# Reshaping a nanobody's interface with Imm1

The target was the immunity protein Imm1 from Bacillota: MFINDLNCCHEYSDYEEYEQQIRQILYAGQDNEIHLYHEESTDDPCTLSILVKGRQAVVNYFSEDNEEIFASIGDLGREDDFRWQIGGNDYSVAGYQILSIEKALQCASAFFHTQEKPSCIEWEEL

The starting nanobody, numbered sequentially along its chain, was: QVQLVESGGGLVQAGGSLRLSCAASGSNFSRGVYGWYRQAPGKERELVAAILGSGVGTYYADSVKGRFTISRDNAKNTVYLQMNSLKPEDTAVYYCAARSALRREPYWGQGTQVTVSS

Computed backbone of the complex, before any changes:
Amino acid sequence: MFINDLNCCHEYSDYEEYEQQIRQILYAGQDNEIHLYHEESTDDPCTLSILVKGRQAVVNYFSEDNEEIFASIGDLGREDDFRWQIGGNDYSVAGYQILSIEKALQCASAFFHTQEKPSCIEWEEL
Amino acid sequence: QVQLVESGGGLVQAGGSLRLSCAASGSNFSRGVYGWYRQAPGKERELVAAILGSGVGTYYADSVKGRFTISRDNAKNTVYLQMNSLKPEDTAVYYCAARSALRREPYWGQGTQVTVSS
């Protein structure tokens, strides 16, 4: 499993090392953009993407070749919207997409094991 | 562009029931988040209930829990709000809205009036 964030890209085959690295990134208290993918022969592998803003996260899942794209669902009662600036990019974020970093870690953990869209949260298909 | 048309509003006595409908057109109905909002005179618009376009997720405001039920019919591209045990404080214009992670601004319906007499 590759972890590619704003600072570096490394491959992890051991789950415990992978989990510790994701935990360090999510709990660092710094904004980040994280892409998680298994090594594939395609240009666009199945990818779990995590935007981190403070202790908040948004998670997106991209199927192989970007055929299906999903956005995280956090609290459907949350109506506010945000503009997050991360890594020199602007992201429009609906408040209902926002997860805790703890929930984002659960998504990253599930994705390591299954290589599929995590089932620990609900998703909006895009 | 998404178009939302509300119906089913009207005058009802306290303790009565109404069912609001929101017919959606112009996009894939199974995507996005659909919500019912209400606005009473002199008050801010508030989210009453929301439903995820695909999956099972719902939300209810505390003031309506146990009395109101949001549902959807994908074959008809329609979202419903079943309102039971209506109270005078439920009197408002009710709006349907469609939100998506792809868009900053919701699509809004034009609203339907609900009036609950005591």

All structures and binding outcomes here came from prediction, not from measurement.

## CDR2 and CDR3

The first mutant changed the binder's leucine 52 to glutamine and arginine 99 to tyrosine. Versus the starting design, it was predicted to be much the weaker binder. Leu52 had rested against the target's Ile73 and Glu124, and Arg99 against its Tyr96. The mutant could not be placed reliably on the target, so neither change could be singled out. The starting design remained the current lead.

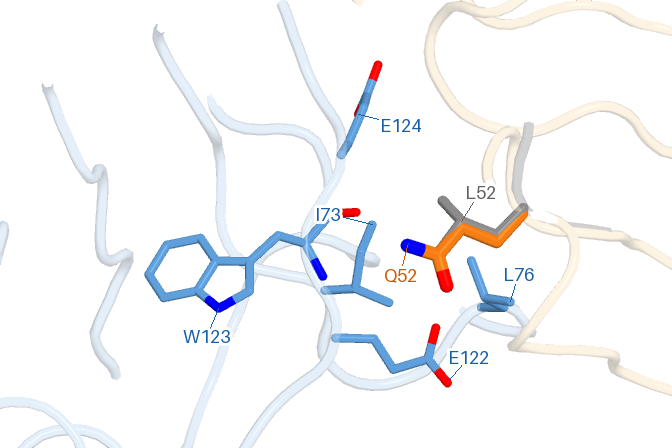
Leucine 52 to glutamine, overlaid on the earlier pose, with the old side chain gray, the new one orange and target residues including Ile73 and Glu124 blue. Each close-up shows one of several predicted models, with close polar atoms joined by dashes; the text goes by what most predictions agree on, which may be fewer bonds.

With tyrosine 59 changed to phenylalanine and leucine 102 to asparagine, binding was expected to weaken greatly. Tyr59 had lain against the target's Leu76 and Gly77, and Leu102 against its Leu126. No dependable complex emerged. Polar asparagine may have been a poor partner for a leucine, though this pair could not establish that.

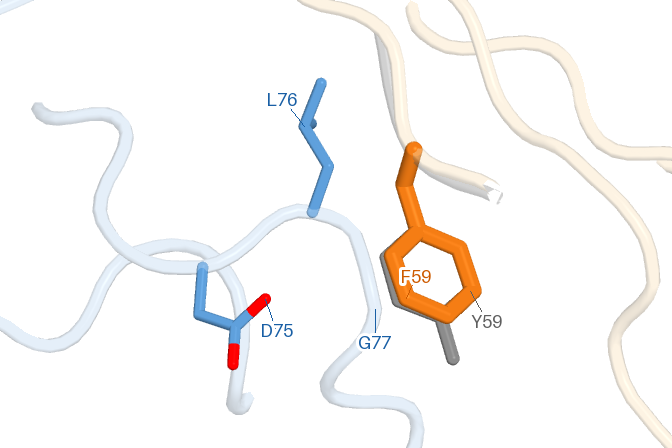
Tyrosine 59 to phenylalanine, overlaid on the earlier pose, near target Leu76 and Gly77.

For leucine 102 to tyrosine alone, the prediction was a large decrease in binding. The binding position was again uncertain, but a larger, flatter side chain plausibly fitted the target's Leu126 less well than leucine had.

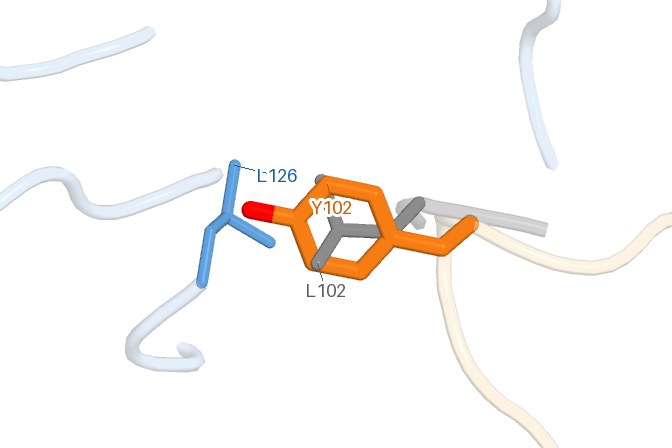
Leucine 102 to tyrosine beside target Leu126.

With alanine 50 changed to arginine and arginine 104 to leucine, binding was predicted to be better. Ala50 had only grazed the target's Leu76. Arg50 lay against it, hydrogen-bonded to the target backbone at Leu76 and Arg78, and formed a salt bridge with Glu79 in the same loop. Arg104 had hydrogen-bonded to the target's Ser92 but sat near the like charge of its Arg83, whereas Leu104 settled against target Asp81, Ser92, Val93 and Ala94.

Elsewhere, the binder's Leu52 gained contact with target Leu76, and its Ser100 lost a hydrogen bond to target Glu124. Either the longer reach at 50 or the relief of repulsion at 104 could have helped. Both changes were carried forward.

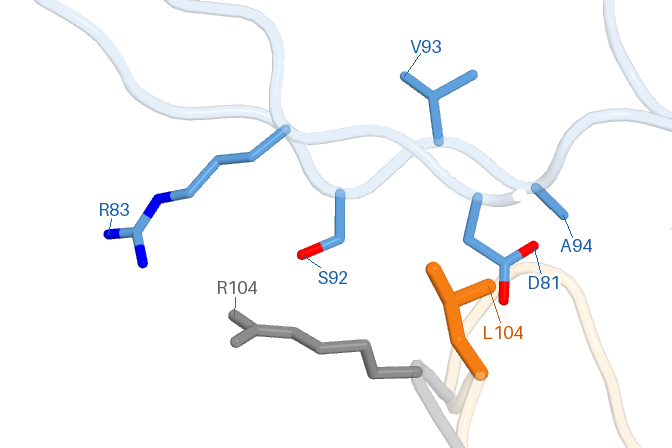
Arginine 104 to leucine near target Asp81, Arg83 and Ser92 to Ala94.

## CDR3 around the target's Tyr96 and Asp81

In the alanine 101 to arginine mutant, the modelled association was far weaker than in the current lead. Ala101 had made backbone hydrogen bonds with the target's Tyr96 and Glu124 while nestling against its Gln97. The mutant had no trustworthy placement. A backbone held so close probably left little room for a long side chain.

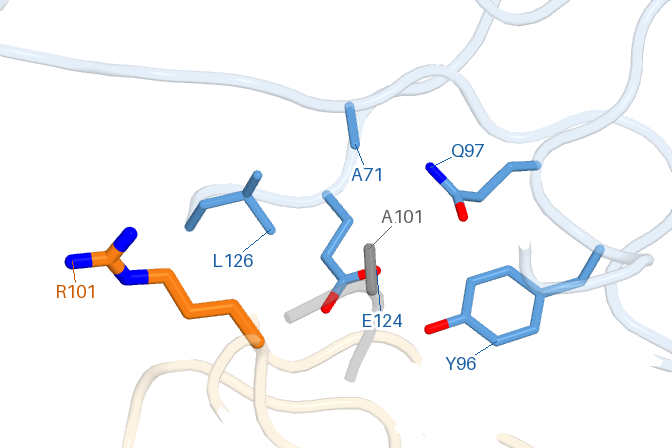
Alanine 101 to arginine, overlaid on the earlier pose, near target Tyr96, Gln97 and Glu124.

The mutant changing arginine 99 to tyrosine and alanine 101 to tyrosine was predicted to engage the target far less strongly than the current lead. In that lead, Arg99 formed a salt bridge with target Asp81 besides touching target Tyr96. The changes removed that positive charge and added bulk at 101. Either could have mattered, and no reliable complex was available to distinguish them.

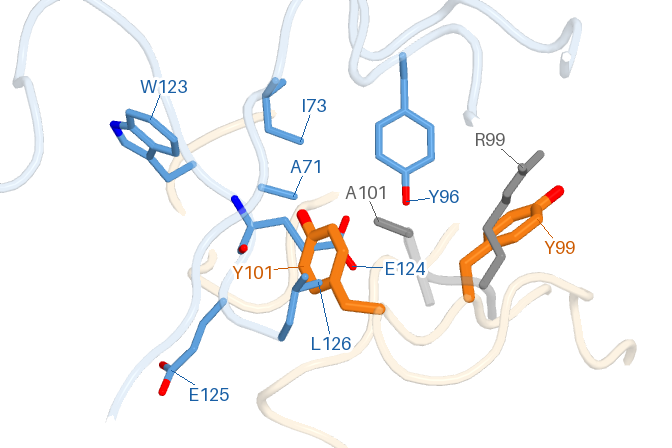
Arginine 99 and alanine 101 to tyrosine, overlaid on the earlier pose, near target Tyr96 and Glu124.

Versus the current lead, leucine 104 to proline gave a weaker predicted binder. Leucine had covered the target's Asp81 and the strand from Ser92 to Ala94, while proline only brushed Asp81 and Ser92. Its short ring probably lacked the reach, and may also have constrained the loop.

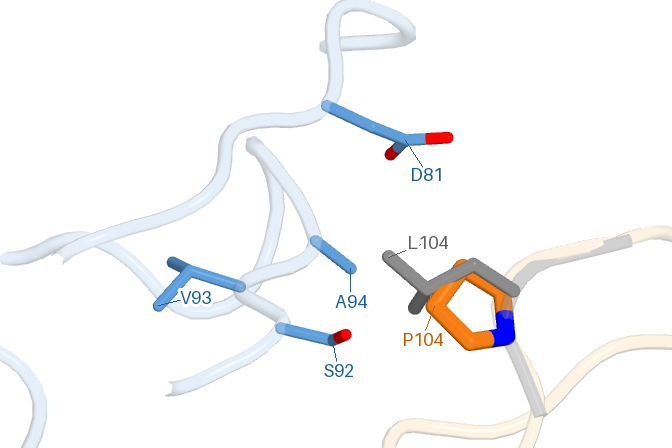
Leucine 104 to proline near target Asp81 and Ser92 to Ala94.

When glycine 57 to serine and alanine 101 to aspartate were introduced, computed binding weakened sharply. Gly57 had skimmed the target's Leu76 and Glu122, and Ser57 gained a hydrogen bond to the latter. Asp101, however, kept none of alanine's contacts. The binder's Tyr37 and Arg50 also let go of target Glu79, although Arg50 picked up target Tyr96. An acidic side chain may have been unwelcome near the target's Glu124.

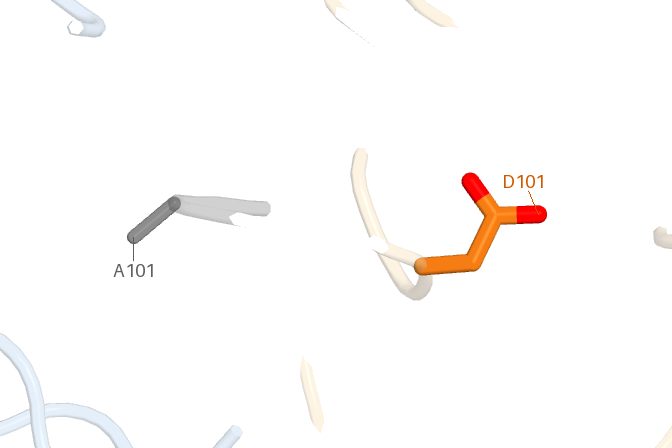
Alanine 101 to aspartate, with the old binder overlaid on the new pose and no target residue near enough to draw.

For arginine 99 to lysine, the prediction was an increase in binding. Lysine kept both the salt bridge with target Asp81 and the contact with target Tyr96. Meanwhile the target's Glu79 lost its packing with binder Tyr37 and its salt bridge with binder Arg50, so the contacts did not explain the gain. Lys99 joined the current lead.

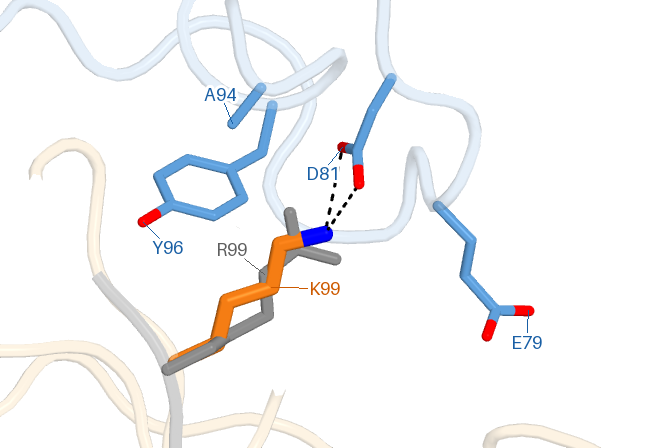
Arginine 99 to lysine near target Glu79, Asp81 and Tyr96.

## Across the three binding loops

With arginine 50 changed to tyrosine, binding was expected to be much poorer. Even without its salt bridge, Arg50 had touched target Leu76 and hydrogen-bonded to the target backbone at Leu76 and Arg78. The mutant's placement was doubtful, but tyrosine's hydroxyl probably could not replace arginine's fan of hydrogen-bond donors.

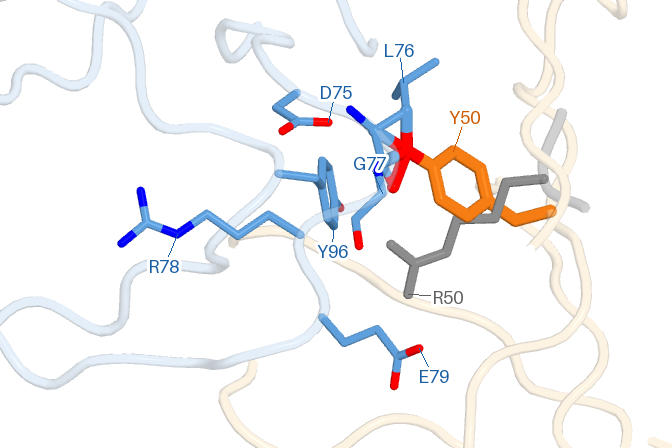
Arginine 50 to tyrosine near target Asp75 to Glu79 and Tyr96.

In the alanine 101 to phenylalanine mutant, predicted binding was far weaker than in the current lead. No convincing arrangement replaced alanine's fit against target Tyr96, Gln97 and Glu124. Positive, negative and aromatic replacements had now all accompanied large losses, which suggested size as the shared problem.

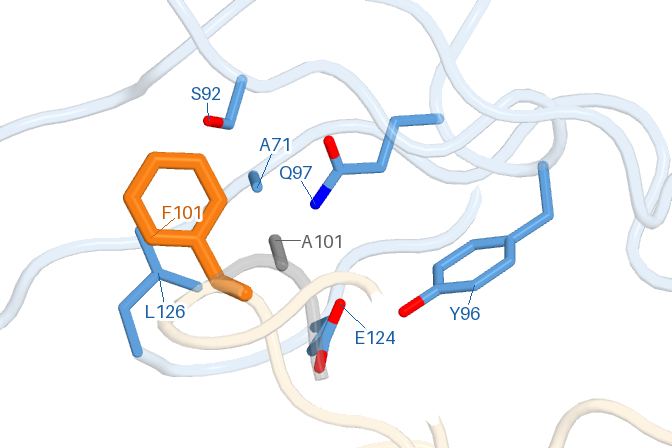
Alanine 101 to phenylalanine near target Tyr96, Gln97 and Glu124.

The mutant changing arginine 31 to isoleucine and leucine 104 to phenylalanine was modelled as engaging the target far less strongly than the current lead. Arg31 had lain along the target's Glu125 and Leu126, forming a salt bridge with the first and a hydrogen bond to the backbone of the second. Ile31 made no lasting contact. Phe104 kept target Asp81 and Ser92 but lost Val93 and Ala94, so both changes may have contributed.

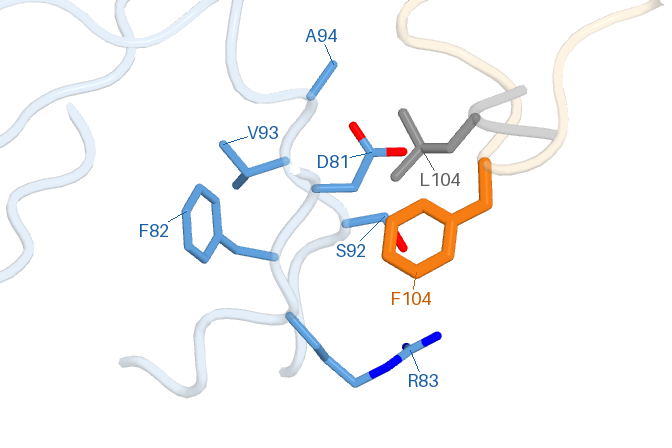
Leucine 104 to phenylalanine near target Asp81 and Ser92 to Ala94.

## CDR1 and CDR2 by the target's C-terminal stretch and Leu76 loop

Versus the current lead, the mutant changing glycine 53 to methionine and valine 56 to asparagine was predicted to be the stronger binder. Position 53 made no persistent target contact before or after. Val56 had scarcely reached the target's Glu122, whereas Asn56 made a backbone hydrogen bond with it. The binder's unchanged Ser54 also came to rest against target Glu125 and hydrogen-bonded to its backbone. The loop may have settled differently, though neither change could be credited alone. Both were kept.

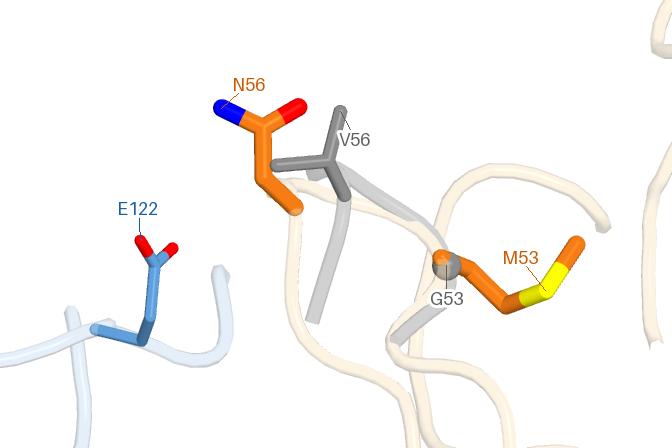
Glycine 53 to methionine and valine 56 to asparagine, with target Glu122.

When glycine 32 to glutamine and tyrosine 59 to asparagine were introduced, predicted binding weakened greatly. Gly32 had lightly touched the target's Glu124 and Glu125, and Tyr59 had covered its Leu76 and Gly77. With no credible complex to inspect, crowding at 32 and loss of the ring at 59 both remained possible causes.

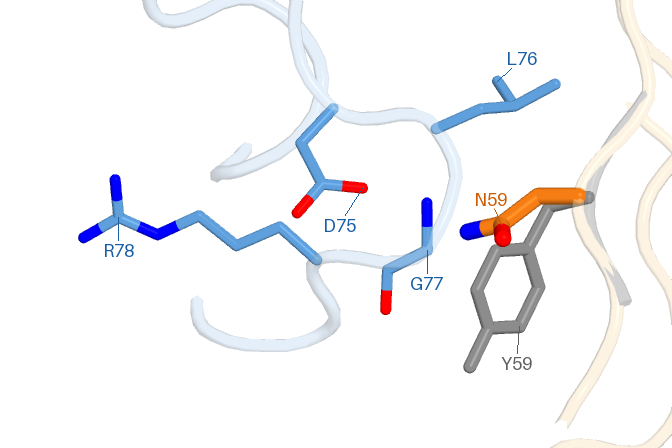
Tyrosine 59 to asparagine, overlaid on the earlier pose, near target Leu76 and Gly77.

For glycine 32 to leucine with asparagine 56 to leucine, the computed result was a large decrease in binding. These changes added bulk beside the target's Glu124 and Glu125 and replaced the residue bonded to its Glu122. The mutant's position was unresolved, leaving their separate effects unknown.

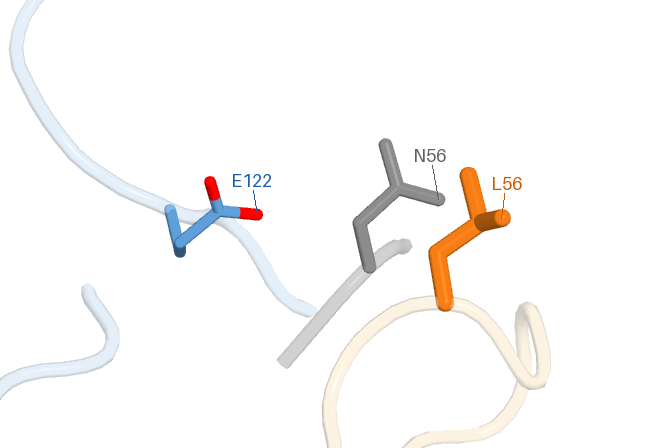
Asparagine 56 to leucine beside target Glu122.

With tyrosine 59 changed to phenylalanine alone, binding was expected to be comparable, and the current lead kept its tyrosine. Both rings lay against the target's Leu76 and Gly77, so the hydroxyl appeared dispensable. This pointed to Asn102 as the likelier problem in the second mutant, although the lead had changed since then.

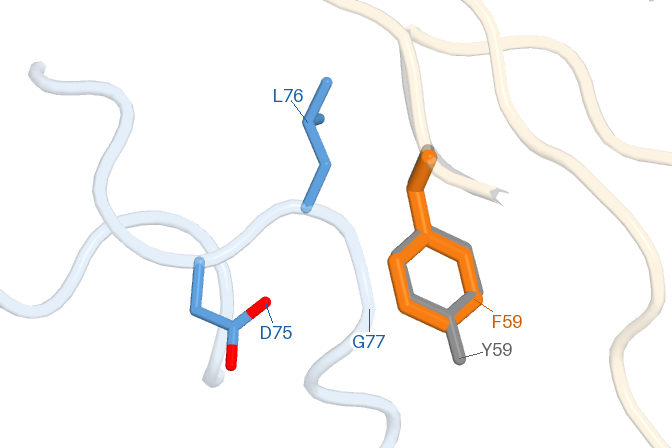
Tyrosine 59 to phenylalanine near target Asp75, Leu76 and Gly77.

In the glycine 32 to tryptophan mutant, modelled binding was far weaker than in the current lead. Despite its size, tryptophan found no stable contact where glycine had grazed the target's Glu124 and Glu125. All three mutants replacing Gly32 fared badly, suggesting that it provided clearance or a backbone shape that larger residues could not.

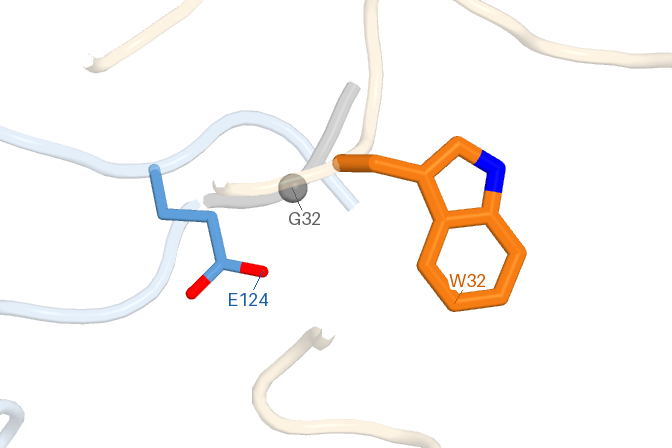
Glycine 32 to tryptophan near target Glu124.

## What Imm1 wants from a binder

The best design overall was: QVQLVESGGGLVQAGGSLRLSCAASGSNFSRGVYGWYRQAPGKERELVARILMSGNGTYYADSVKGRFTISRDNAKNTVYLQMNSLKPEDTAVYYCAAKSALRLEPYWGQGTQVTVSS

It changed alanine 50 to arginine, glycine 53 to methionine, valine 56 to asparagine, arginine 99 to lysine and arginine 104 to leucine. It was predicted to bind far better than the starting nanobody, with a confidently modelled interface.

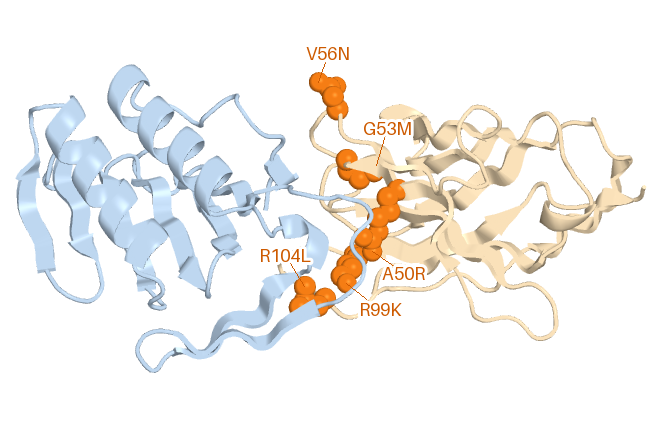
The whole final complex, with the target pale blue, the binder pale orange and the changed side chains as orange spheres.

The predictions favored positive side chains where the target offered acids or backbone hydrogen-bond partners: Arg31 at the target's Glu125 and Leu126, Arg50 along its Leu76 loop, and lysine over arginine at 99, by its Asp81. They favored leucine at 102 against target Leu126 and at 104 across the target's Ser92 strand, and either tyrosine or phenylalanine at 59. Leu52 lay against the target's Ile73, Trp123 and Glu124, but was never changed alone. Met53 and Asn56 were favored as a pair, with CDR2 hydrogen-bonding to target Glu122 and Glu125.

The predictions also favored keeping Gly32 and Ala101 small. They argued against bulk at either position, tyrosine at 50 or 102, and proline at 104. Less certainly, because the evidence came from paired changes, they argued against removing the charge at 31 or 99 and against placing a positive charge beside the target's Arg83.